# Engineering a nanobody against a glutaredoxin-related protein

A cysteine, set just before a proline in a surface loop, marked the binding site on a glutaredoxin-related protein from Pseudomonadota. All structures and binding effects described here were predicted, not measured.

Target sequence: MSKPVLFFANLCPDTAPFVAELARLEVDYESVEIMSSMANFKRFLTLRDQHPAFEQAKGNGYIGIPALLWADEQVVLDIHQLKDIFG

Starting nanobody: QVQLVESGGGLVQAGGSLRLSCAASGLYLLILLRGWFRQAPGKEREFVAAIDSDGIIDYADSVKGRFTISRDNSKNTQYLQMNSLKPEDTAVYYCAAVGIELGPDRGMRMYWGQGTQVTVSS

In silico complex, binder last:
Amino acid sequence: MSKPVLFFANLCPDTAPFVAELARLEVDYESVEIMSSMANFKRFLTLRDQHPAFEQAKGNGYIGIPALLWADEQVVLDIHQLKDIFG
Amino acid sequence: QVQLVESGGGLVQAGGSLRLSCAASGLYLLILLRGWFRQAPGKEREFVAAIDSDGIIDYADSVKGRFTISRDNSKNTQYLQMNSLKPEDTAVYYCAAVGIELGPDRGMRMYWGQGTQVTVSS
């Protein structure tokens, strides 16, 4: 129903390979660059504070991007899972 | 590694003022956003104020007009000036920063300070 939502930052070094994999898999998504506005940042933090997929990233000090929210409640942080979901 | 250390908390009477400071040390970090959050006992941590790298500022509605965030990039320090304090402002205040560490383990990180207690007596 709803499009996947990609939370990312242009300056994050993991963004380019993640976006390239989504493009290879022909995934259509809404782009939310979390550093481009406070609204985008707070939207991401709301998800990050509540979703268990971020627990490892939080524990290691990472903000947890790129993160793909899909099917309204599933979050993918691991680029290697994208082909299993969308391939 | 990068550490954020808050100072300036304490006990103050309602209507008073405090100025919080947060100094960053051990910095190999490109800072993209600086923020303040607070957590009262039994409550979730809440957003207070943030300033991004372009200087755009946002405040929680509950503190607008009373609190001012600022920064001094030459000292790697951010500040929260808190005026007209109310008992409801009583909380542990945490500074935060979002940035990219320079070096082999690059990635976007979010750092938190250990917190400083602010207590506003009625």
């Amino acid at each position: 129903m709803s499009k996947p939502v990609l939370f990312f930052a242009n300056l994050c070094p993991d963004t380019a390979p993640f976006v390239a994999e989504l493009a290879r898999l022909e995934v259509d998504y809404e782009s939310v660059e979390i550093m481009s506005s406070m609204a985008n940042f707070k939207r991401f933090l709301t998800l990050r504070d509540q979703h268990p997929a971020f627990e490892q990233a939080k524990g290691n000090g990472y903000i947890g991007i790129p993160a793909l929210l899909w099917a309204d409640e599933q979050v993918v942080l691991d680029i290697h899972q994208l082909k299993d979901i969308f391939g | 590694q990068v550490q954020l250390v808050e100072s300036g908390g304490g006990l103050v009477q309602a209507g008073g003022s405090l100025r919080l400071s947060c100094a960053a040390s051990g910095l190999y970090l490109l800072i993209l956003l600086r923020g303040w959050f607070r957590q009262a006992p039994g409550k979730e941590r809440e957003f207070v104020a943030a300033i991004d790298s372009d200087g755009i500022i946002d405040y929680a509605d509950s503190v607008k007009g009373r609190f001012t965030i600022s920064r001094d990039n030459s000292k790697n320090t951010q500040y929260l000036q808190m005026n007209s304090l109310k008992p409801e402002d009583t909380a542990v205040y945490y500074c935060a920063a979002v940035g990219i560490e320079l070096g082999p383990d690059r990635g976007m990180r979010m750092y938190w300070g250990q917190g400083t207690q602010v207590t506003v007596s009625s």

Residues were numbered sequentially along each chain, without an antibody scheme. At the start, binder Met108 in CDR3 lay against that cysteine, Cys12, while the CDR3 backbone hydrogen-bonded to target Gly61 and Ile63. CDR1, CDR2 and framework residues covered the target's helical Met38, Phe41, Lys42 and Leu45. Each mutant was made from the best nanobody so far, the working design.

## 1. Mutant L30F, I100P, M108L

With these mutations, binding would probably be severely compromised. No reliable complex emerged. Binder Leu30 had lacked a steady partner, but Ile100 had touched target Leu11, and Met108 had nestled among target Ala9, Cys12, Ile63 and Ile65. Branched leucine may have fitted poorly there, or proline may have distorted CDR3.

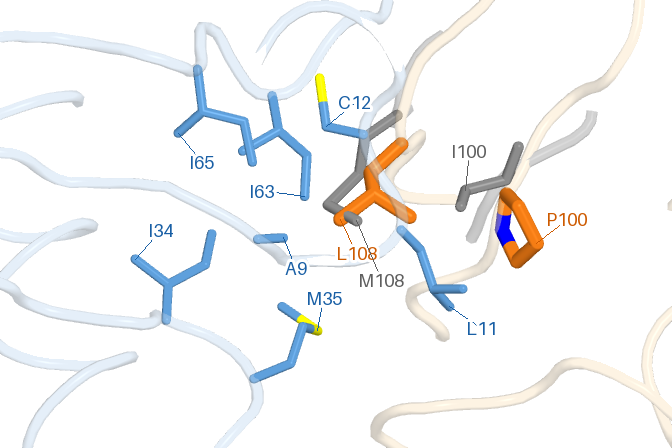
M108L and I100P near target Leu11, Cys12 and Ile63, with old side chains gray, new ones orange and target residues blue. Throughout, dashed lines are the polar contacts of just the one model drawn; the description keeps to bonds found in a majority of the models.

## 2. Mutant L33M, D58Y, V98Y

In this mutant, the predicted interaction was greatly weakened, and its geometry was uncertain. Binder Leu33 and Val98 had shared target Phe41, while Asp58 had formed a salt bridge with target Lys42. Tyrosine in place of compact valine may have crowded the interface.

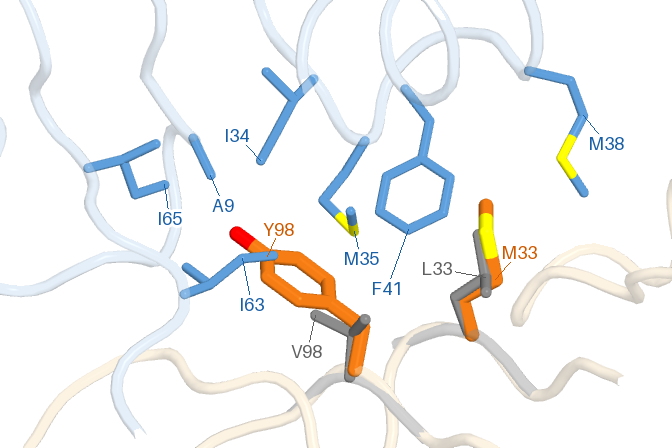
V98Y and L33M, overlaid on the earlier pose, near target Met35, Met38, Phe41 and Ile63.

## 3. Mutant A50T, D105N, R106K

After these mutations, the binder was predicted to hold on about as tightly as the working design, which was retained. Binder Thr50 met target Met38 as alanine had, and positions 105 and 106 still only grazed the target. Binder Asp58 lost its salt bridge, suggesting that this pairing was dispensable.

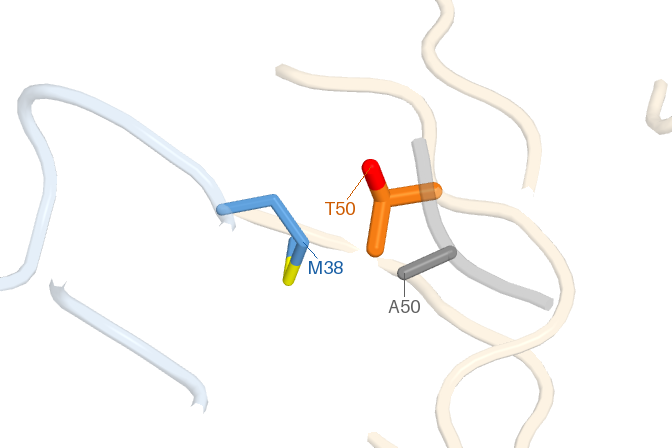
A50T beside target Met38.

## 4. Mutant D52Y, R106V, M108F

Predicted affinity fell far below that of the working design, and the binder could not be placed reliably. Its Asp52 had rested on target Met38, and its Arg106 had brushed Pro13. A rigid ring at 108 may have been unable to follow methionine's flexible path beside target Cys12.

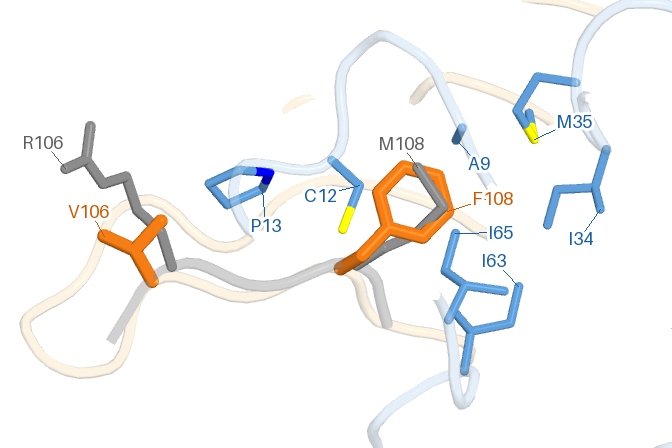
M108F and R106V near target Cys12, Pro13 and Ile63.

## 5. Mutant D58W, M108W, M110H

These mutations produced a large loss in predicted binding, leaving no dependable arrangement. Bulky tryptophans replaced the binder's partners for target Met38 and Cys12, while polar histidine replaced a methionine lying against target Leu45 and Ile63. Either crowding or misplaced polarity could have been responsible.

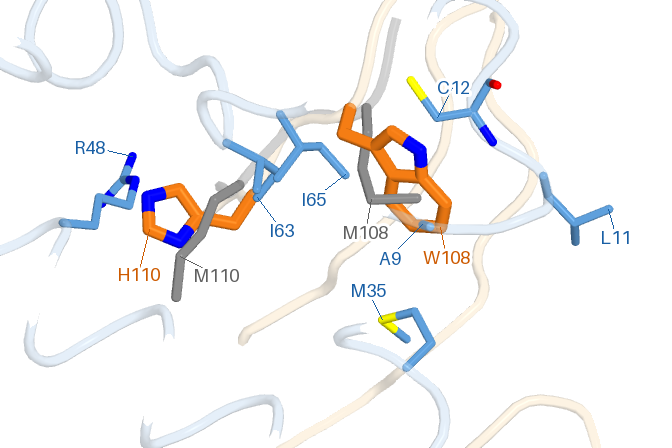
M108W and M110H near target Cys12, Arg48 and Ile63.

## 6. Mutant D105S, G107T, R109Y

With these CDR3 mutations, binding would probably be improved, and the mutant became the working design. Binder Tyr109 gave up arginine's hydrogen bonds to target Asn60 and Tyr62 but stayed against Gly61 and Tyr62. Binder Thr107 pressed on Tyr62, which glycine had only skimmed, and Ser105 grazed target Pro13.

Binder Arg106, Met108 and Met110 also gained contacts with target Pro13, Met35 and Phe41, respectively. Broader packing apparently outweighed the lost hydrogen bonds, although no single mutation could be credited.

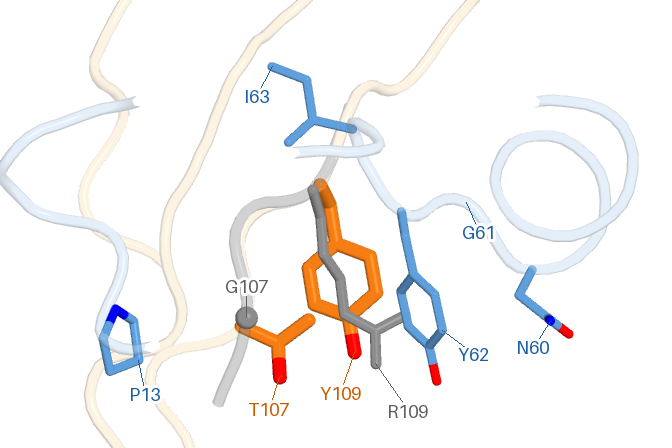
R109Y and G107T near target Asn60, Gly61 and Tyr62.

## 7. Mutant P104G, R106G, M110L

Here the modelled interaction was strengthened, and all three mutations were carried forward. Binder Leu110 kept the backbone hydrogen bond to target Gly61 and the contact with Ile63, but exchanged Phe41 and Leu45 for Arg48. Framework Trp112 now covered target Leu45, and framework Phe47 reached Met38.

Binder position 104 remained free, and Gly106 largely withdrew from target Pro13. The glycines may have relaxed the loop while leucine preserved a nonpolar contact.

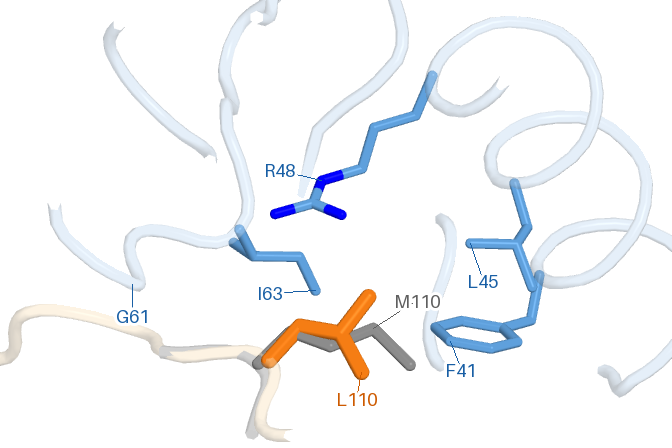
M110L among target Phe41, Leu45, Arg48, Gly61 and Ile63.

## 8. Mutant L33G, D58N, Y109H

This binder was predicted to hold on far more loosely than the working design, with no trustworthy placement. Glycine removed the CDR1 side chain that had covered target Met38 and Phe41, plausibly leaving a cavity. Histidine offered target Tyr62 a smaller, more polar ring, and D58N removed a charge, so the cause remained ambiguous.

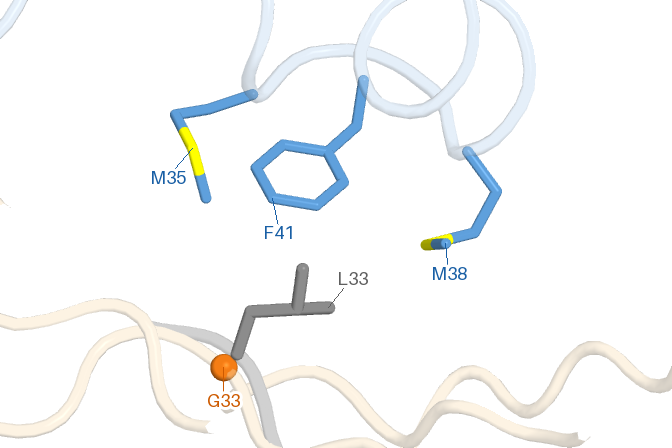
L33G, overlaid on the earlier pose, near target Met35, Met38 and Phe41.

## 9. Mutant L30R, E101A, G103D

Computed affinity increased, and this mutant became the working design. None of the replaced residues had steadily touched the target. Afterward, binder Arg30 merely brushed target Leu11, while Ala101 and Asp103 found no lasting partner. The contacts did not explain the gain.

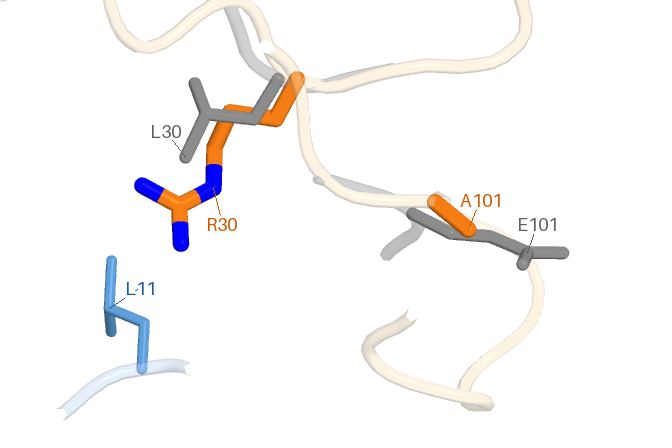
L30R and E101A with target Leu11.

## 10. Mutant R34D, S105D, G106R

Introduced into the working design, these mutations produced a loss in predicted binding. Binder Arg106 regained packing against target Pro13, Asp105 only skimmed it, and position 34 still lacked a steady contact. The charge reversal at 34 might have acted indirectly, but the contacts offered no clear cause.

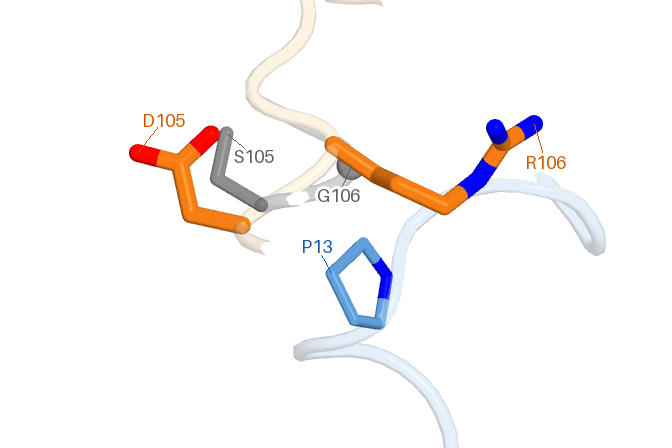
G106R and S105D beside target Pro13.

## 11. Mutant Y109H, L110E, Y111L

With these mutations, binding would probably be badly compromised. No convincing complex was obtained. All three original residues had lain along the target loop around Gly61, binder Tyr111 only lightly. Although target Arg48 offered a nearby positive charge, burying glutamate against Ile63 may have been too costly.

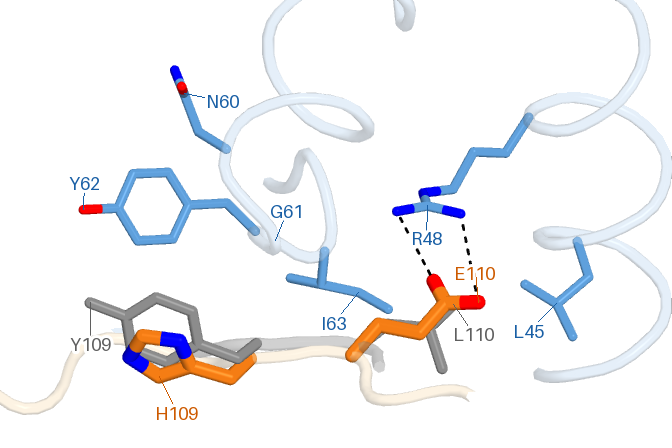
L110E and Y109H near target Arg48, Gly61, Tyr62 and Ile63.

## 12. Mutant L33F, S105N, Y109V

In this mutant, the computed interaction was sharply weakened. Binder Phe33 kept target Phe41 but traded Met38 for Met35, and Asn105, like serine, grazed target Pro13. Binder Val109 retained target Gly61 but lost Tyr62, presumably because valine was too short. Either packing change could have contributed.

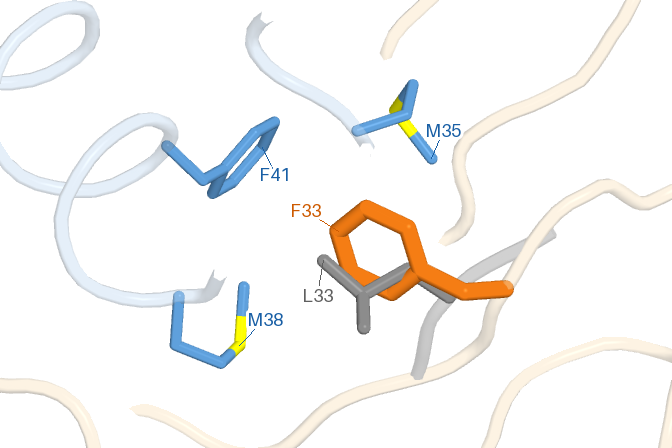
L33F near target Met35, Met38 and Phe41.

## 13. Mutant L33Y, I100R, Y109L

After these mutations, the binder was expected to hold on much more loosely. Its Tyr33 hydrogen-bonded to the backbone of target Met35 and packed there, but abandoned Phe41. Binder Arg100 brought a charge beside nonpolar target Leu11, Leu109 lost target Gly61, and Met108 lost target Ala9. The new hydrogen bond apparently could not compensate.

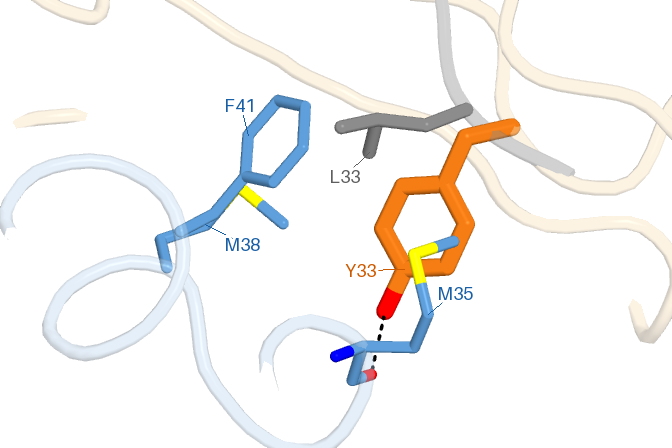
L33Y near target Met35, Met38 and Phe41.

## 14. Mutant G106Y, Y109D, Y111F

Predicted affinity decreased steeply, and the binder's position was unresolved. Its residues 106 and 111 had made only glancing contacts, whereas Tyr109 had covered target Gly61 and Tyr62. Short, charged aspartate was plausibly a poor substitute for that ring, though losing glycine could also have strained the loop.

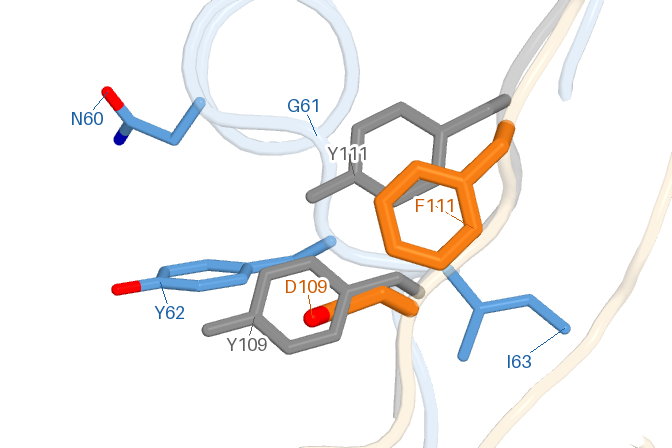
Y109D and Y111F near target Gly61 and Tyr62.

## 15. Mutant R30K, L32Y, A50L

These mutations produced a loss in modelled binding. Binder Leu50 in CDR2 reached beyond target Met38 to Phe41 and Lys42, but binder Phe47 lost Met38 and Met108 lost target Ile65. In CDR1, Lys30 no longer brushed target Leu11, and Tyr32 lost leucine's contact with target Met35. These losses may have outweighed the added packing.

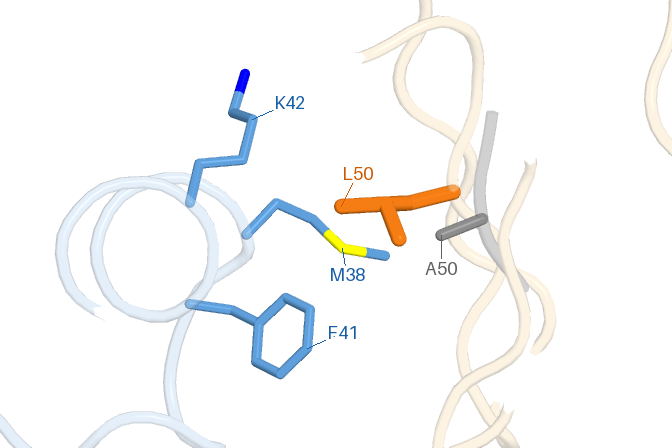
A50L near target Met38, Phe41 and Lys42.

## 16. Mutant A50L, S105T, G106L

With these mutations, binding would probably be about unchanged, and the working design was kept. Binder Leu106 settled against target Pro13, which Thr105 only grazed. The gains and losses around binder Leu50, Phe47 and Met108 recurred. This suggested that the CDR1 mutations had hurt mutant 15, unless the CDR3 mutations here offset a cost of Leu50.

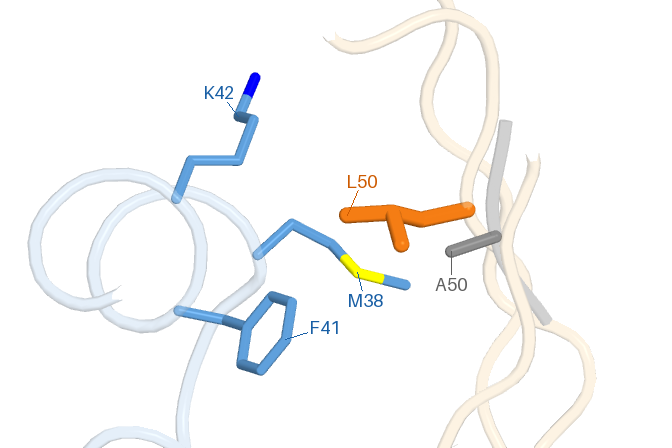
A50L beside target Met38, Phe41 and Lys42.

## What the target wanted from a binder

The best design was mutant 9, predicted to bind far better than the start, with a confidently modelled interface. It carried L30R, E101A, G103D, P104G, D105S, R106G, G107T, R109Y and M110L.

Final nanobody: QVQLVESGGGLVQAGGSLRLSCAASGLYLRILLRGWFRQAPGKEREFVAAIDSDGIIDYADSVKGRFTISRDNSKNTQYLQMNSLKPEDTAVYYCAAVGIALDGSGTMYLYWGQGTQVTVSS

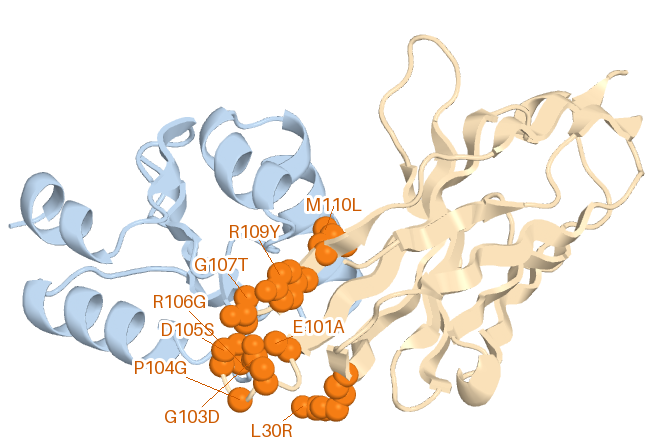
The final complex, with the target pale blue, the binder pale orange and side chains changed from the start as orange spheres.

The predictions favored a CDR3 whose backbone paired with target Gly61 and Ile63. It presented flexible Met108 beside target Cys12, compact Thr107 and aromatic Tyr109 against target Tyr62, and nonpolar Leu110 against Ile63. Aliphatic binder residues at 32, 33, 98 and 100 covered target Leu11, Met35, Met38 and Phe41. Framework Phe37, Phe47 and Trp112 lay on the helical surface, where binder Arg45 formed a salt bridge with target Asp49.

Because mutations always came in groups, the cautions were inferences. The predictions disfavored replacing binder Met108 or Leu33, putting polar residues at 110, or exchanging Tyr109 for smaller side chains. Extra contact from positions 50 and 106 brought no dependable predicted benefit.